# Tuning an antibody Fv against a DUF6497 family protein

The target is a DUF6497 family protein from an uncultured Pelagimonas species: MALGAANASAEEPVEVPSGLDVVFHDWLDDQGAHRFRFIAPEIGQGGKQFDDVVDDMAHLCDQFVLPQLEIQELQASQVVISLMAEPVDFGEMAPGVTQFFESYSVENGLCIWELF

The starting binder is an antibody Fv: VH: DVQLQESGPSLVKPSQTLSLTCSVTGDSITSGYWSWIRKFPGNRLEYMGFVRYNGYTVYNPSLKSRISITRDTSKNQYYLDLNSVTTEDTATYYCANAGLTYWGQGTLVTVSA VL: DIVLTQSPATLSVTPGNSVSLSCRASQSISYKLHWYQQKSHESPRLLIKYAMLQESGIPSRFSGSGSGTDFTLSINSVETEDFGMYFCQQNFRHPFTFGGGTKLEIK

Computed backbone of the complex, before any changes:
């Protein structure tokens, strides 16, 4: 189980359509679903809601995840994009931290919205 | 197989709220995404919005001040409420899953005094 | 909003001939363009998803191509059951939008 340098310190910003501040956090293989987790401090109550960032998550699949899979020479069939208001250890309860997520399948080198 | 069926009034007066029900069989609305689409006279289609299995919604900004999509998981139904309608809201309304692979048969709603 | 412009508005064809329908996006939408058929008194039916992926159960005479801003639906050897409306739809950016449609009619 070799995952990326997951909880590493200062990571570069990633541009998204909403203009939200987004930083890559880590990449996890969760039982065949490859989870890419990002920190976006401005999501949640008083900030950006799910409908404000739904296009950002699709963008991250297309422009961040697909290139990373190619660089690592990995074949993935399912990708989950998670936005977290602050870092959360995977699998831990964090009831005060806003998290949004969306799932995609990867077919023919494309991110396919999973329910399509 | 998944089936969707719209129900509700066929005639609504201007300024009232248009309320429709989509009944889903063959799948649970506690998974997936559930959409409303409408087709105006002249064959123009408009994606109105969806509700996600966890209750999150995404609405067409042109409707954001007037639209509400809700669900009742115990009845396996989801709903459209469109407030303050005008004659320009006259259309055939469809419910569909978010991938738009399963559609209801459509219900014509006329907004008229 | 992303505008999808379909052309021509009406296409008259003799059964047995082949046709191409065009959809142009106001900005790049990558491959996130989908094609639907709607016959009179029926609900829309998905034909092609993600520009080129044929939906299960759709006849092989339907195919899609294109990316970015320019997309084409091709119907080889049109059959009488193919007449009706054709719409493109994008799911690249909310709100999702549809094209204005192309009516395929018998010549």
């Amino acid at each position: 189980m070799a995952l990326g340098a997951a909880n590493a310190s200062a990571e570069e910003p990633v541009e998204v359509p909403s203009g939200l501040d987004v930083v890559f956090h880590d990449w996890l293989d969760d039982q065949g679903a490859h989870r890419f987790r990002f920190i976006a401090p401005e999501i949640g109550q008083g900030g950006k809601q799910f409908d404000d960032v739904v296009d950002d998550m699709a963008h991250l699949c297309d422009q961040f995840v697909l290139p990373q899979l190619e660089i690592q020479e990995l074949q993935a069939s399912q990708v989950v994009i998670s936005l977290m208001a602050e870092p959360v250890d995977f699998g831990e309860m964090a009831p005060g931290v806003t998290q949004f997520f969306e799932s995609y399948s990867v077919e023919n080198g494309l991110c396919i919205w999973e329910l399509f | 197989d998944v089936q969707l069926q719209e129900s509700g009034p066929s005639l609504v007066k201007p300024s009232q709220t248009l309320s429709l029900t989509c009944s889903v069989t063959g799948d649970s609305i506690t998974s997936g995404y559930w959409s409303w689409i409408r087709k105006f006279p002249g064959n123009r289609l408009e994606y109105m919005g969806f509700v996600r299995y966890n209750g999150y919604t995404v609405y067409n900004p042109s409707l954001k001040s007037r639209i509400s999509i809700t669900r009742d998981t115990s009845k396996n139904q989801y709903y459209l409420d469109l407030n303050s309608v005008t004659t320009e809201d006259t259309a055939t309304y469809y419910c569909a899953n978010a991938g738009l692979t399963y559609w209801g048969q459509g219900t014509l709603v006329t907004v008229s005094a | 909003d992303i505008v999808l412009t379909q052309s021509p508005a009406t296409l008259s064809v003799t059964p047995g001939n082949s046709v191409s329908l065009s959809c142009r996006a106001s900005q790049s939408i990558s491959y996130k363009l989908h094609w639907y058929q709607q016959k009179s008194h029926e609900s829309p039916r998905l034909l092609i998803k993600y520009a080129m992926l044929q939906e299960s159960g759709i006849p092989s005479r339907f195919s899609g191509s294109g990316s970015g801003t320019d997309f084409t639906l091709s119907i080889n050897s049109v059959e009488t059951e193919d007449f009706g409306m054709y719409f493109c739809q994008q799911n690249f950016r909310h709100p999702f939008t549809f094209g204005g449609g192309t009516k395929l009619e018998i010549k």

Numbering runs sequentially along each chain. Binder residues carry HC or LC, for heavy or light chain, and unprefixed residues belong to the target. All structures and binding outcomes here are computed, not measured.

The site has an acidic helical stretch, with D51, D52, D55 and D62 alongside the hydrophobic F50 and V54. Next to it, strands present F100, E102, L110, I112 and W113, and the chain ends in L115 and F116. The starting Fv meets this surface with aromatic and basic side chains.

## Round 1: HC Y33→F / LC K32→L

Can I order this pair without worrying about losing binding? No, predicted binding drops sharply.

HC Y33, in CDR-H1, hydrogen-bonds to E102 and packs against E102, W113 and L115. Phenylalanine lacks the hydroxyl and touches L115 and F116 instead. In CDR-L1, LC K32→L trades a salt bridge with D62 for packing on I112, and the pose shifts. Both mutations remove a polar partner for a target acid, so either could be responsible.

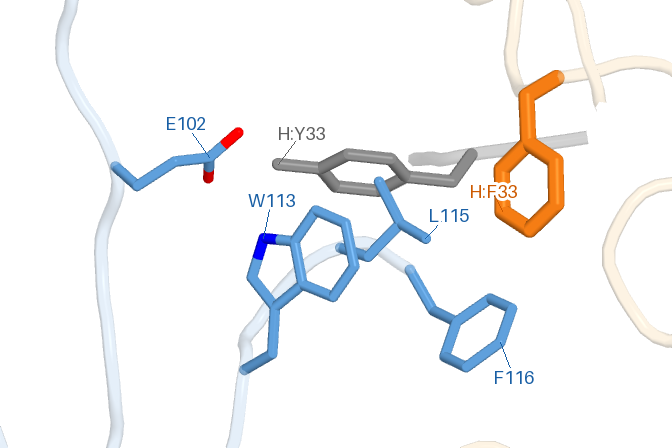
HC Y33→F near target E102, W113, L115 and F116, with the old side chain gray, the new one orange and the target blue. Throughout, dashed lines are the polar contacts of just the one model drawn; a bond that most other predictions lack is treated as absent in the text.

## Round 2: LC I29→V / LC L53→M

Is this pair something I'd regret ordering? Not really; modelled binding is about the same.

LC 29, in CDR-L1, makes no steady target contact as either residue. In CDR-L2, LC L53 rests on N108, while methionine lies against E107 and I112. A flexible hydrophobic side chain seems an acceptable substitute here, but the starting design stays.

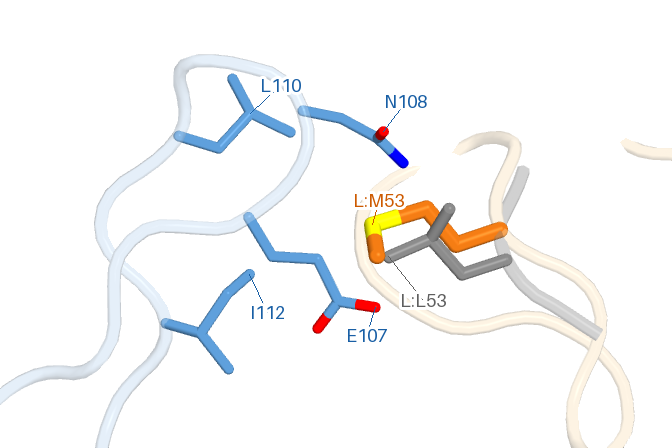
LC L53→M near target E107, N108, L110 and I112.

## Round 3: LC H34→Y

Does this variant bind less well than the best design so far? Yes, less well, according to the prediction.

Histidine and tyrosine at this CDR-L1 position both pack on F116, and the variant adds F116 contacts from LC N91 and LC F96. The contacts don't explain the loss, though the larger ring may crowd the space. The mutation is dropped.

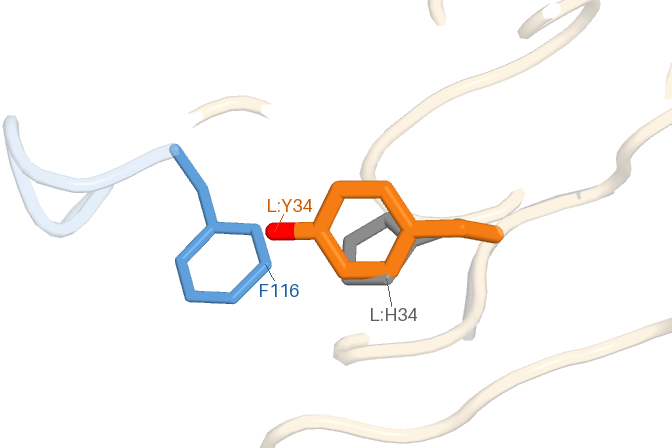
LC H34→Y beside target F116.

## Round 4: HC N54→D / HC A98→G

Can I order these mutations without risking binding? Yes, binding is predicted to improve.

HC N54, in CDR-H2, has no steady contact, and aspartate only grazes F101. In CDR-H3, HC A98 brushes F116, while glycine brushes L115. Losing a methyl group might help the loop settle against the target's tail, but such faint contacts neither explain the gain nor show which mutation supplies it. Both are carried forward.

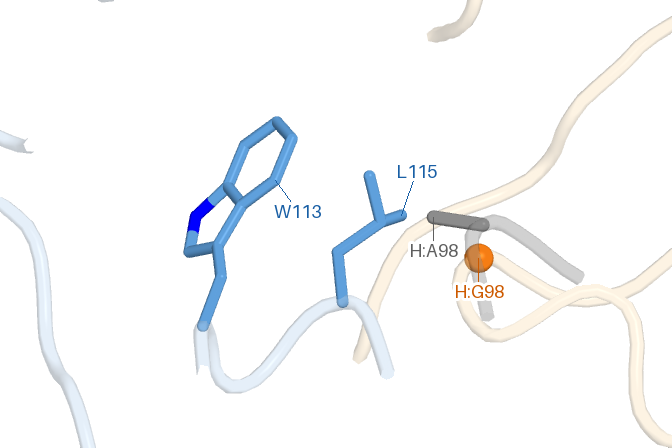
HC A98→G near target W113 and L115.

## Round 5: HC Y33→L / LC L53→T

Would I regret ordering this combination? Probably; computed binding gets much worse.

Leucine at HC 33 keeps L115 and picks up F116, but gives up the E102 hydrogen bond and the packing on E102, W113 and E114. Threonine at LC 53 loses leucine's light touch on E107, N108, L110 and I112. The pose shifts, as in round 1, which also removed HC Y33. That hints that the tyrosine helps position the Fv, although neither round changes it alone.

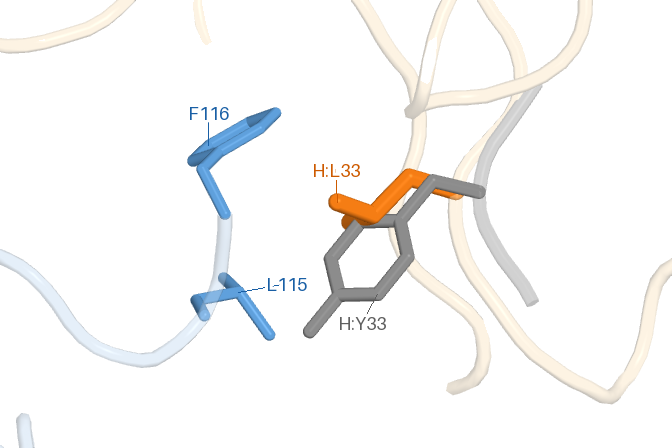
HC Y33→L near target L115 and F116, with the old binder laid onto the new pose.

## Round 6: LC Y50→L

Is this variant a weaker binder than the best design so far? Yes, far weaker in the model.

LC Y50, in CDR-L2, packs against I112 and F116 and hydrogen-bonds to the backbone of W113. Leucine makes no steady contact at all. Hydrophobicity alone is apparently not enough: tyrosine offers a broad ring for the nonpolar side chains and a hydroxyl that can reach the main chain. It stays.

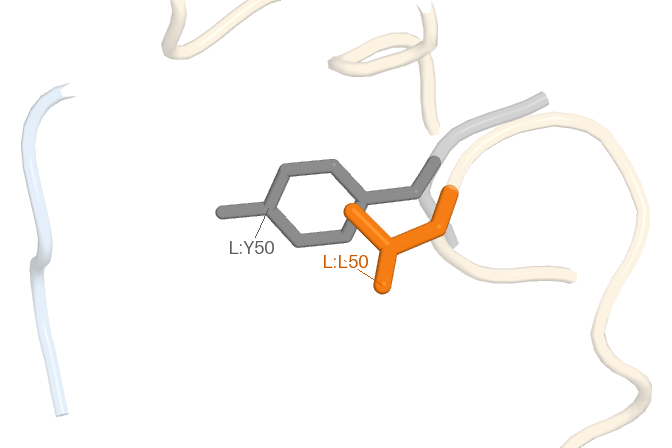
LC Y50→L, with the old binder laid onto the new pose and no target residue close enough to draw.

## Round 7: LC H94→K

Can I order this mutation and expect to keep binding? Yes, the prediction is for better binding.

LC H94, in CDR-L3, packs on V54 and hydrogen-bonds to D55 through its own backbone. Lysine keeps that backbone bond and reaches D51, adding packing, a salt bridge and a hydrogen bond to the D51 backbone. Elsewhere, the HC Y59 backbone gains a bond to D51, and HC F50 meets L115. A long, positively charged side chain plausibly suits this acidic helix better than a short, mostly neutral histidine. The lysine is kept.

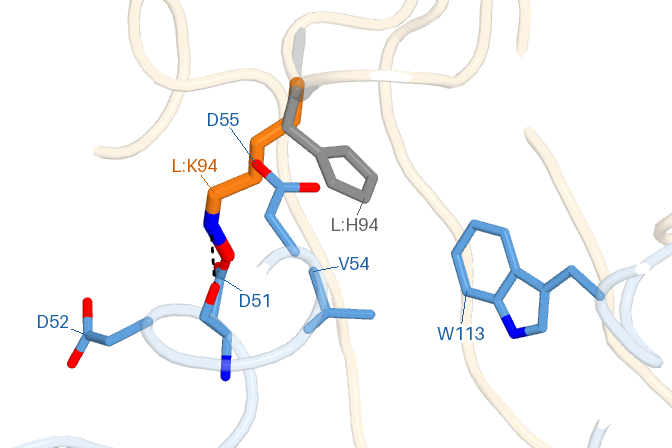
LC H94→K near target D51, D52, V54, D55 and W113.

## Round 8: LC N91→T / LC F96→W

Are these mutations I'd regret ordering? No, they improve predicted binding.

Both sit in CDR-L3. LC 91 packs on F116 before and after. LC F96 rests on W113, and tryptophan keeps that contact while adding packing on V54 and a hydrogen bond to D55. Its indole is larger than a phenyl ring and has an NH to donate, a good match for a spot where hydrophobic and acidic residues meet. That makes tryptophan the likelier contributor, but the pair is only tested together. Both join the best design so far.

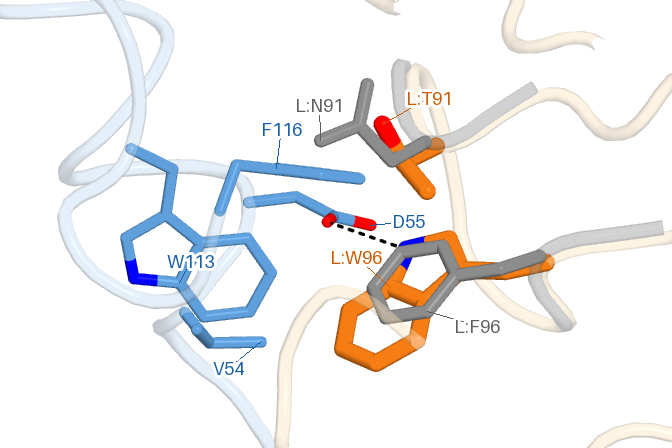
LC F96→W / LC N91→T near target V54, D55, W113 and F116.

## Round 9: LC K94→Y / LC W96→R

Does this variant fall short of the best design so far? Yes, its modelled binding is much weaker.

Tyrosine at LC 94 retains only the backbone bond to D55, losing D51 and V54. Arginine at LC 96 keeps W113 but leaves V54 and D55 for the tail, where it packs on L115 and F116 and bonds to their backbones. HC F50 also loses its packing on target F50 and W113. New bonds to the tail do not appear to make up for a looser hold on the helix.

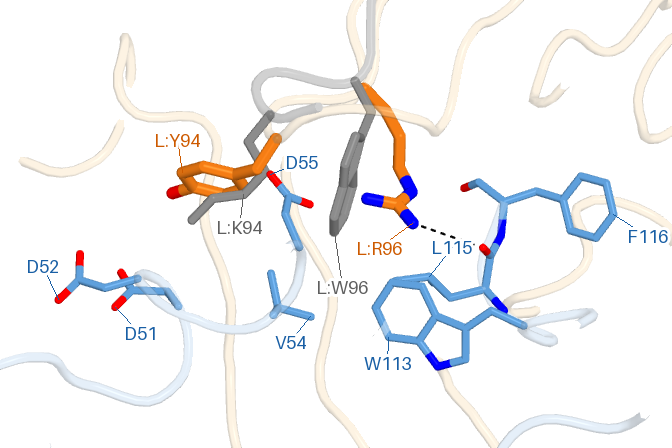
LC W96→R / LC K94→Y near target D51, D52, V54, D55, W113, L115 and F116.

## Round 10: LC L53→M / LC K94→M

Is this pair safe to order, binding-wise? No, binding is expected to drop.

At LC 53, methionine covers E107 and I112 just as leucine now does. At LC 94, it is nearly as long as lysine but uncharged, and only the backbone bond to D55 survives. The HC Y59 bond to D51 goes too. Since LC L53→M was tolerated in round 2, the missing lysine is the likelier cause. Neither mutation is kept.

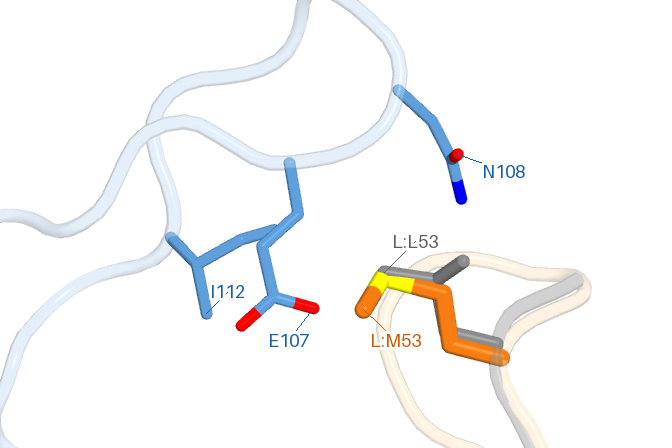
LC L53→M near target E107, N108 and I112.

## Round 11: HC Y59→W

Will I regret ordering this one? Not really; predicted binding is essentially unchanged.

This CDR-H2 residue bonds to D51 through its backbone, which tryptophan does equally well. The new ring adds packing on D51, while HC V58 loses D51 and LC K94 loses V54. A main-chain interaction may explain why the swap matters so little. Tyrosine stays.

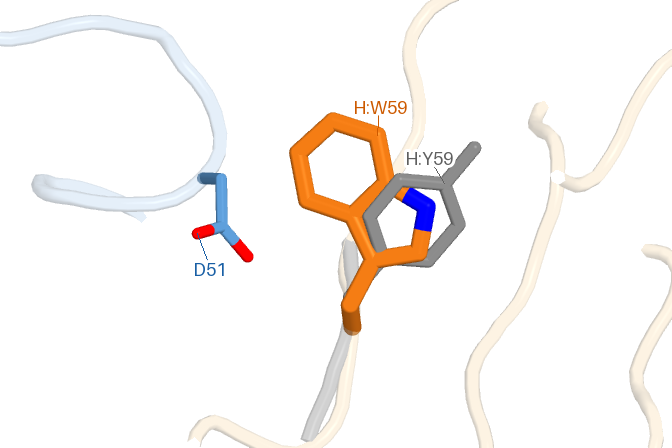
HC Y59→W beside target D51.

## Round 12: LC L53→S

Does this variant bind less well than the best design so far? Yes, by a wide margin in the prediction.

Leucine packs on E107 and I112, whereas serine makes no steady contact. The pose shifts, LC Y31 and LC M52 come off L110, and LC K49 comes off F116. Together with the methionine and threonine variants, this suggests LC 53 needs a sizeable hydrophobic side chain to seat its part of the light chain.

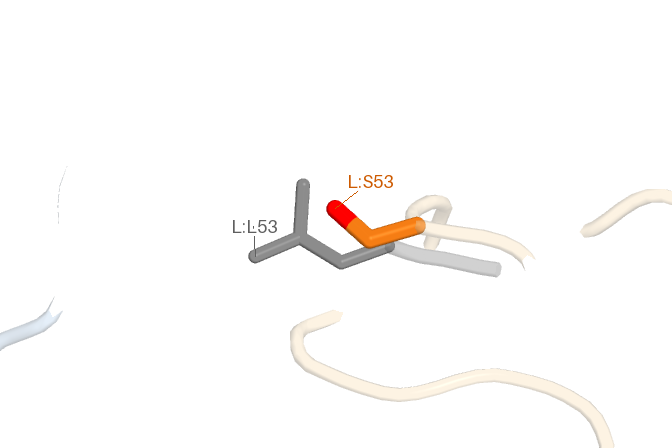
LC L53→S, with the old binder laid onto the new pose and no target residue near enough to show.

## Round 13: HC F50→I / HC Y56→E

Can I order this pair with no worry about binding? No, computed binding falls.

Both mutations remove CDR-H2 rings. HC F50 spans target F50, W113 and L115, while isoleucine reaches only W113. HC Y56 packs on target F50 and F100, and glutamate keeps only the former while bringing negative charge to an already acidic target. Thinner coverage of this aromatic patch is a reasonable explanation, though the two effects can't be separated. Both rings stay.

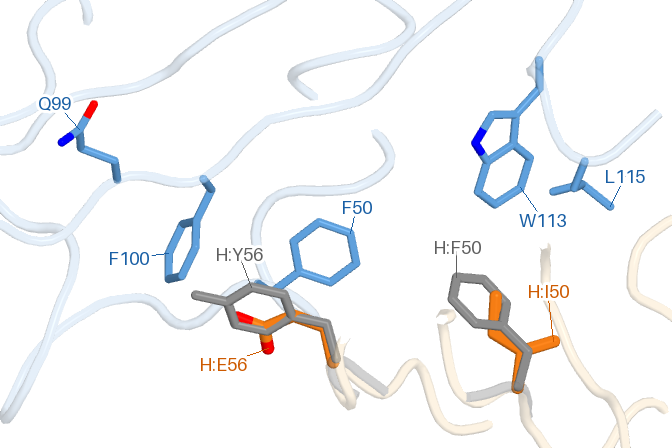
HC F50→I / HC Y56→E near target F50, Q99, F100, W113 and L115.

## Round 14: HC Y33→V / HC G99→I

Is this combination one I'd regret? Probably; predicted binding is far worse.

Valine at HC 33 still touches W113 and L115 but loses E114 and E102, including the hydrogen bond. In CDR-H3, HC G99 makes a backbone-to-backbone bond with L115, which isoleucine exchanges for packing on F116. A branched side chain may prevent the close approach that glycine allows. Either loss could matter, and the pair is rejected.

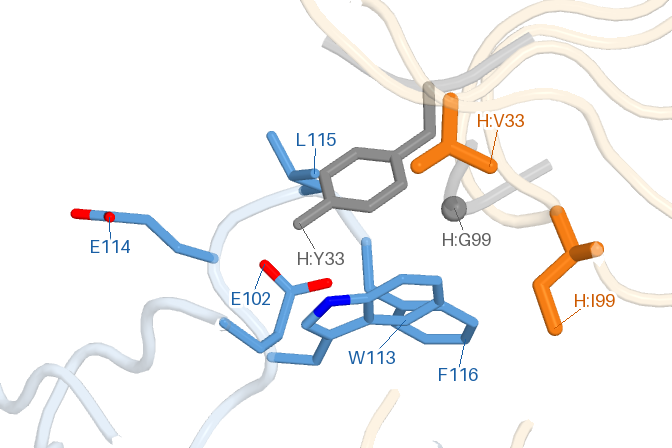
HC Y33→V / HC G99→I near target E102, W113, E114, L115 and F116.

## Round 15: HC Y33→E / LC Y50→R

Is this variant weaker than the best design so far? Yes, it is predicted to be much weaker.

The model cannot place it with confidence, so no new contacts can be described. The two tyrosines it replaces supply hydrogen bonds to E102 and the W113 backbone, plus packing from I112 through F116. Glutamate might be repelled by E102, and arginine may suit the I112 and F116 surface poorly, but both ideas are conjecture.

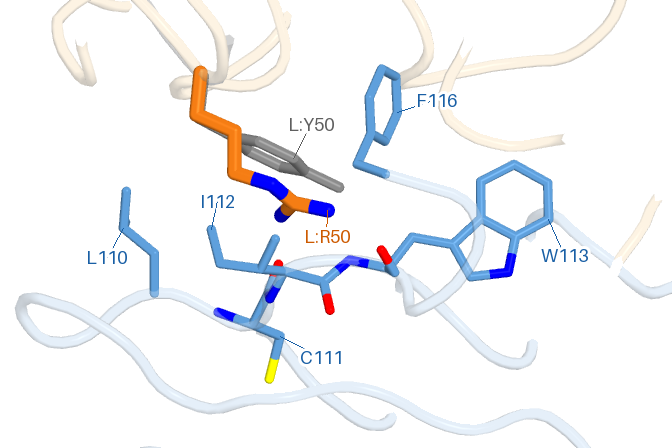
LC Y50→R near target L110, C111, I112, W113 and F116, with the variant laid onto the earlier design's pose.

## The best design and what the target wants

The best design overall comes from round 8: VH: DVQLQESGPSLVKPSQTLSLTCSVTGDSITSGYWSWIRKFPGNRLEYMGFVRYDGYTVYNPSLKSRISITRDTSKNQYYLDLNSVTTEDTATYYCANGGLTYWGQGTLVTVSA VL: DIVLTQSPATLSVTPGNSVSLSCRASQSISYKLHWYQQKSHESPRLLIKYAMLQESGIPSRFSGSGSGTDFTLSINSVETEDFGMYFCQQTFRKPWTFGGGTKLEIK

It carries HC N54→D / HC A98→G / LC N91→T / LC H94→K / LC F96→W. Its predicted binding is far better than the starting design's, and its interface is modelled with confidence.

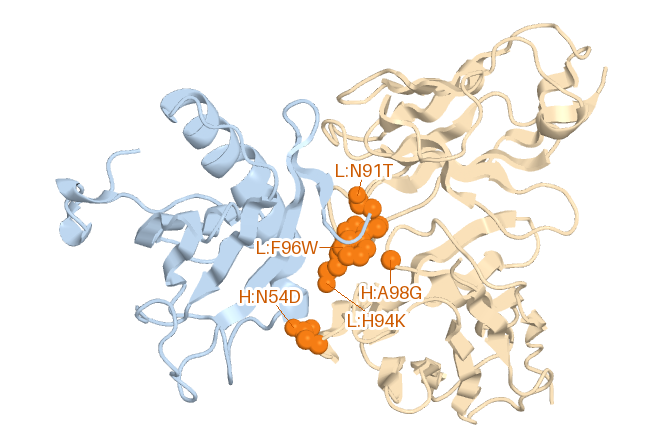
The whole final complex, with the target pale blue, the binder pale orange and side chains that differ from the start as orange spheres.

Along the acidic helix, the predictions favor positive charges and hydrogen-bond donors. Lysine at LC 94 reaches D51, and tryptophan at LC 96, introduced alongside LC T91, links V54 and D55 to W113. Salt bridges from LC K32 to D62, HC K64 to D51 and D52, and HC R52 to the strand residue E102 complete the charge match, though none is tested alone.

Over the strands and tail, they favor tyrosines that both pack and hydrogen-bond: LC Y50 most directly, and HC Y33 on the evidence of paired mutations. They also favor rings at HC 50 and HC 56 against the target's aromatic patch, leucine or methionine at LC 53, and glycines at HC 98 and HC 99 beside L115.

The changes to avoid, by these predictions, are replacing either key tyrosine, putting a small polar residue at LC 53, enlarging LC H34 to tyrosine and removing the charge at LC 94. Extra contact with F116 is a poor guide, since it turns up in several variants predicted to bind less well.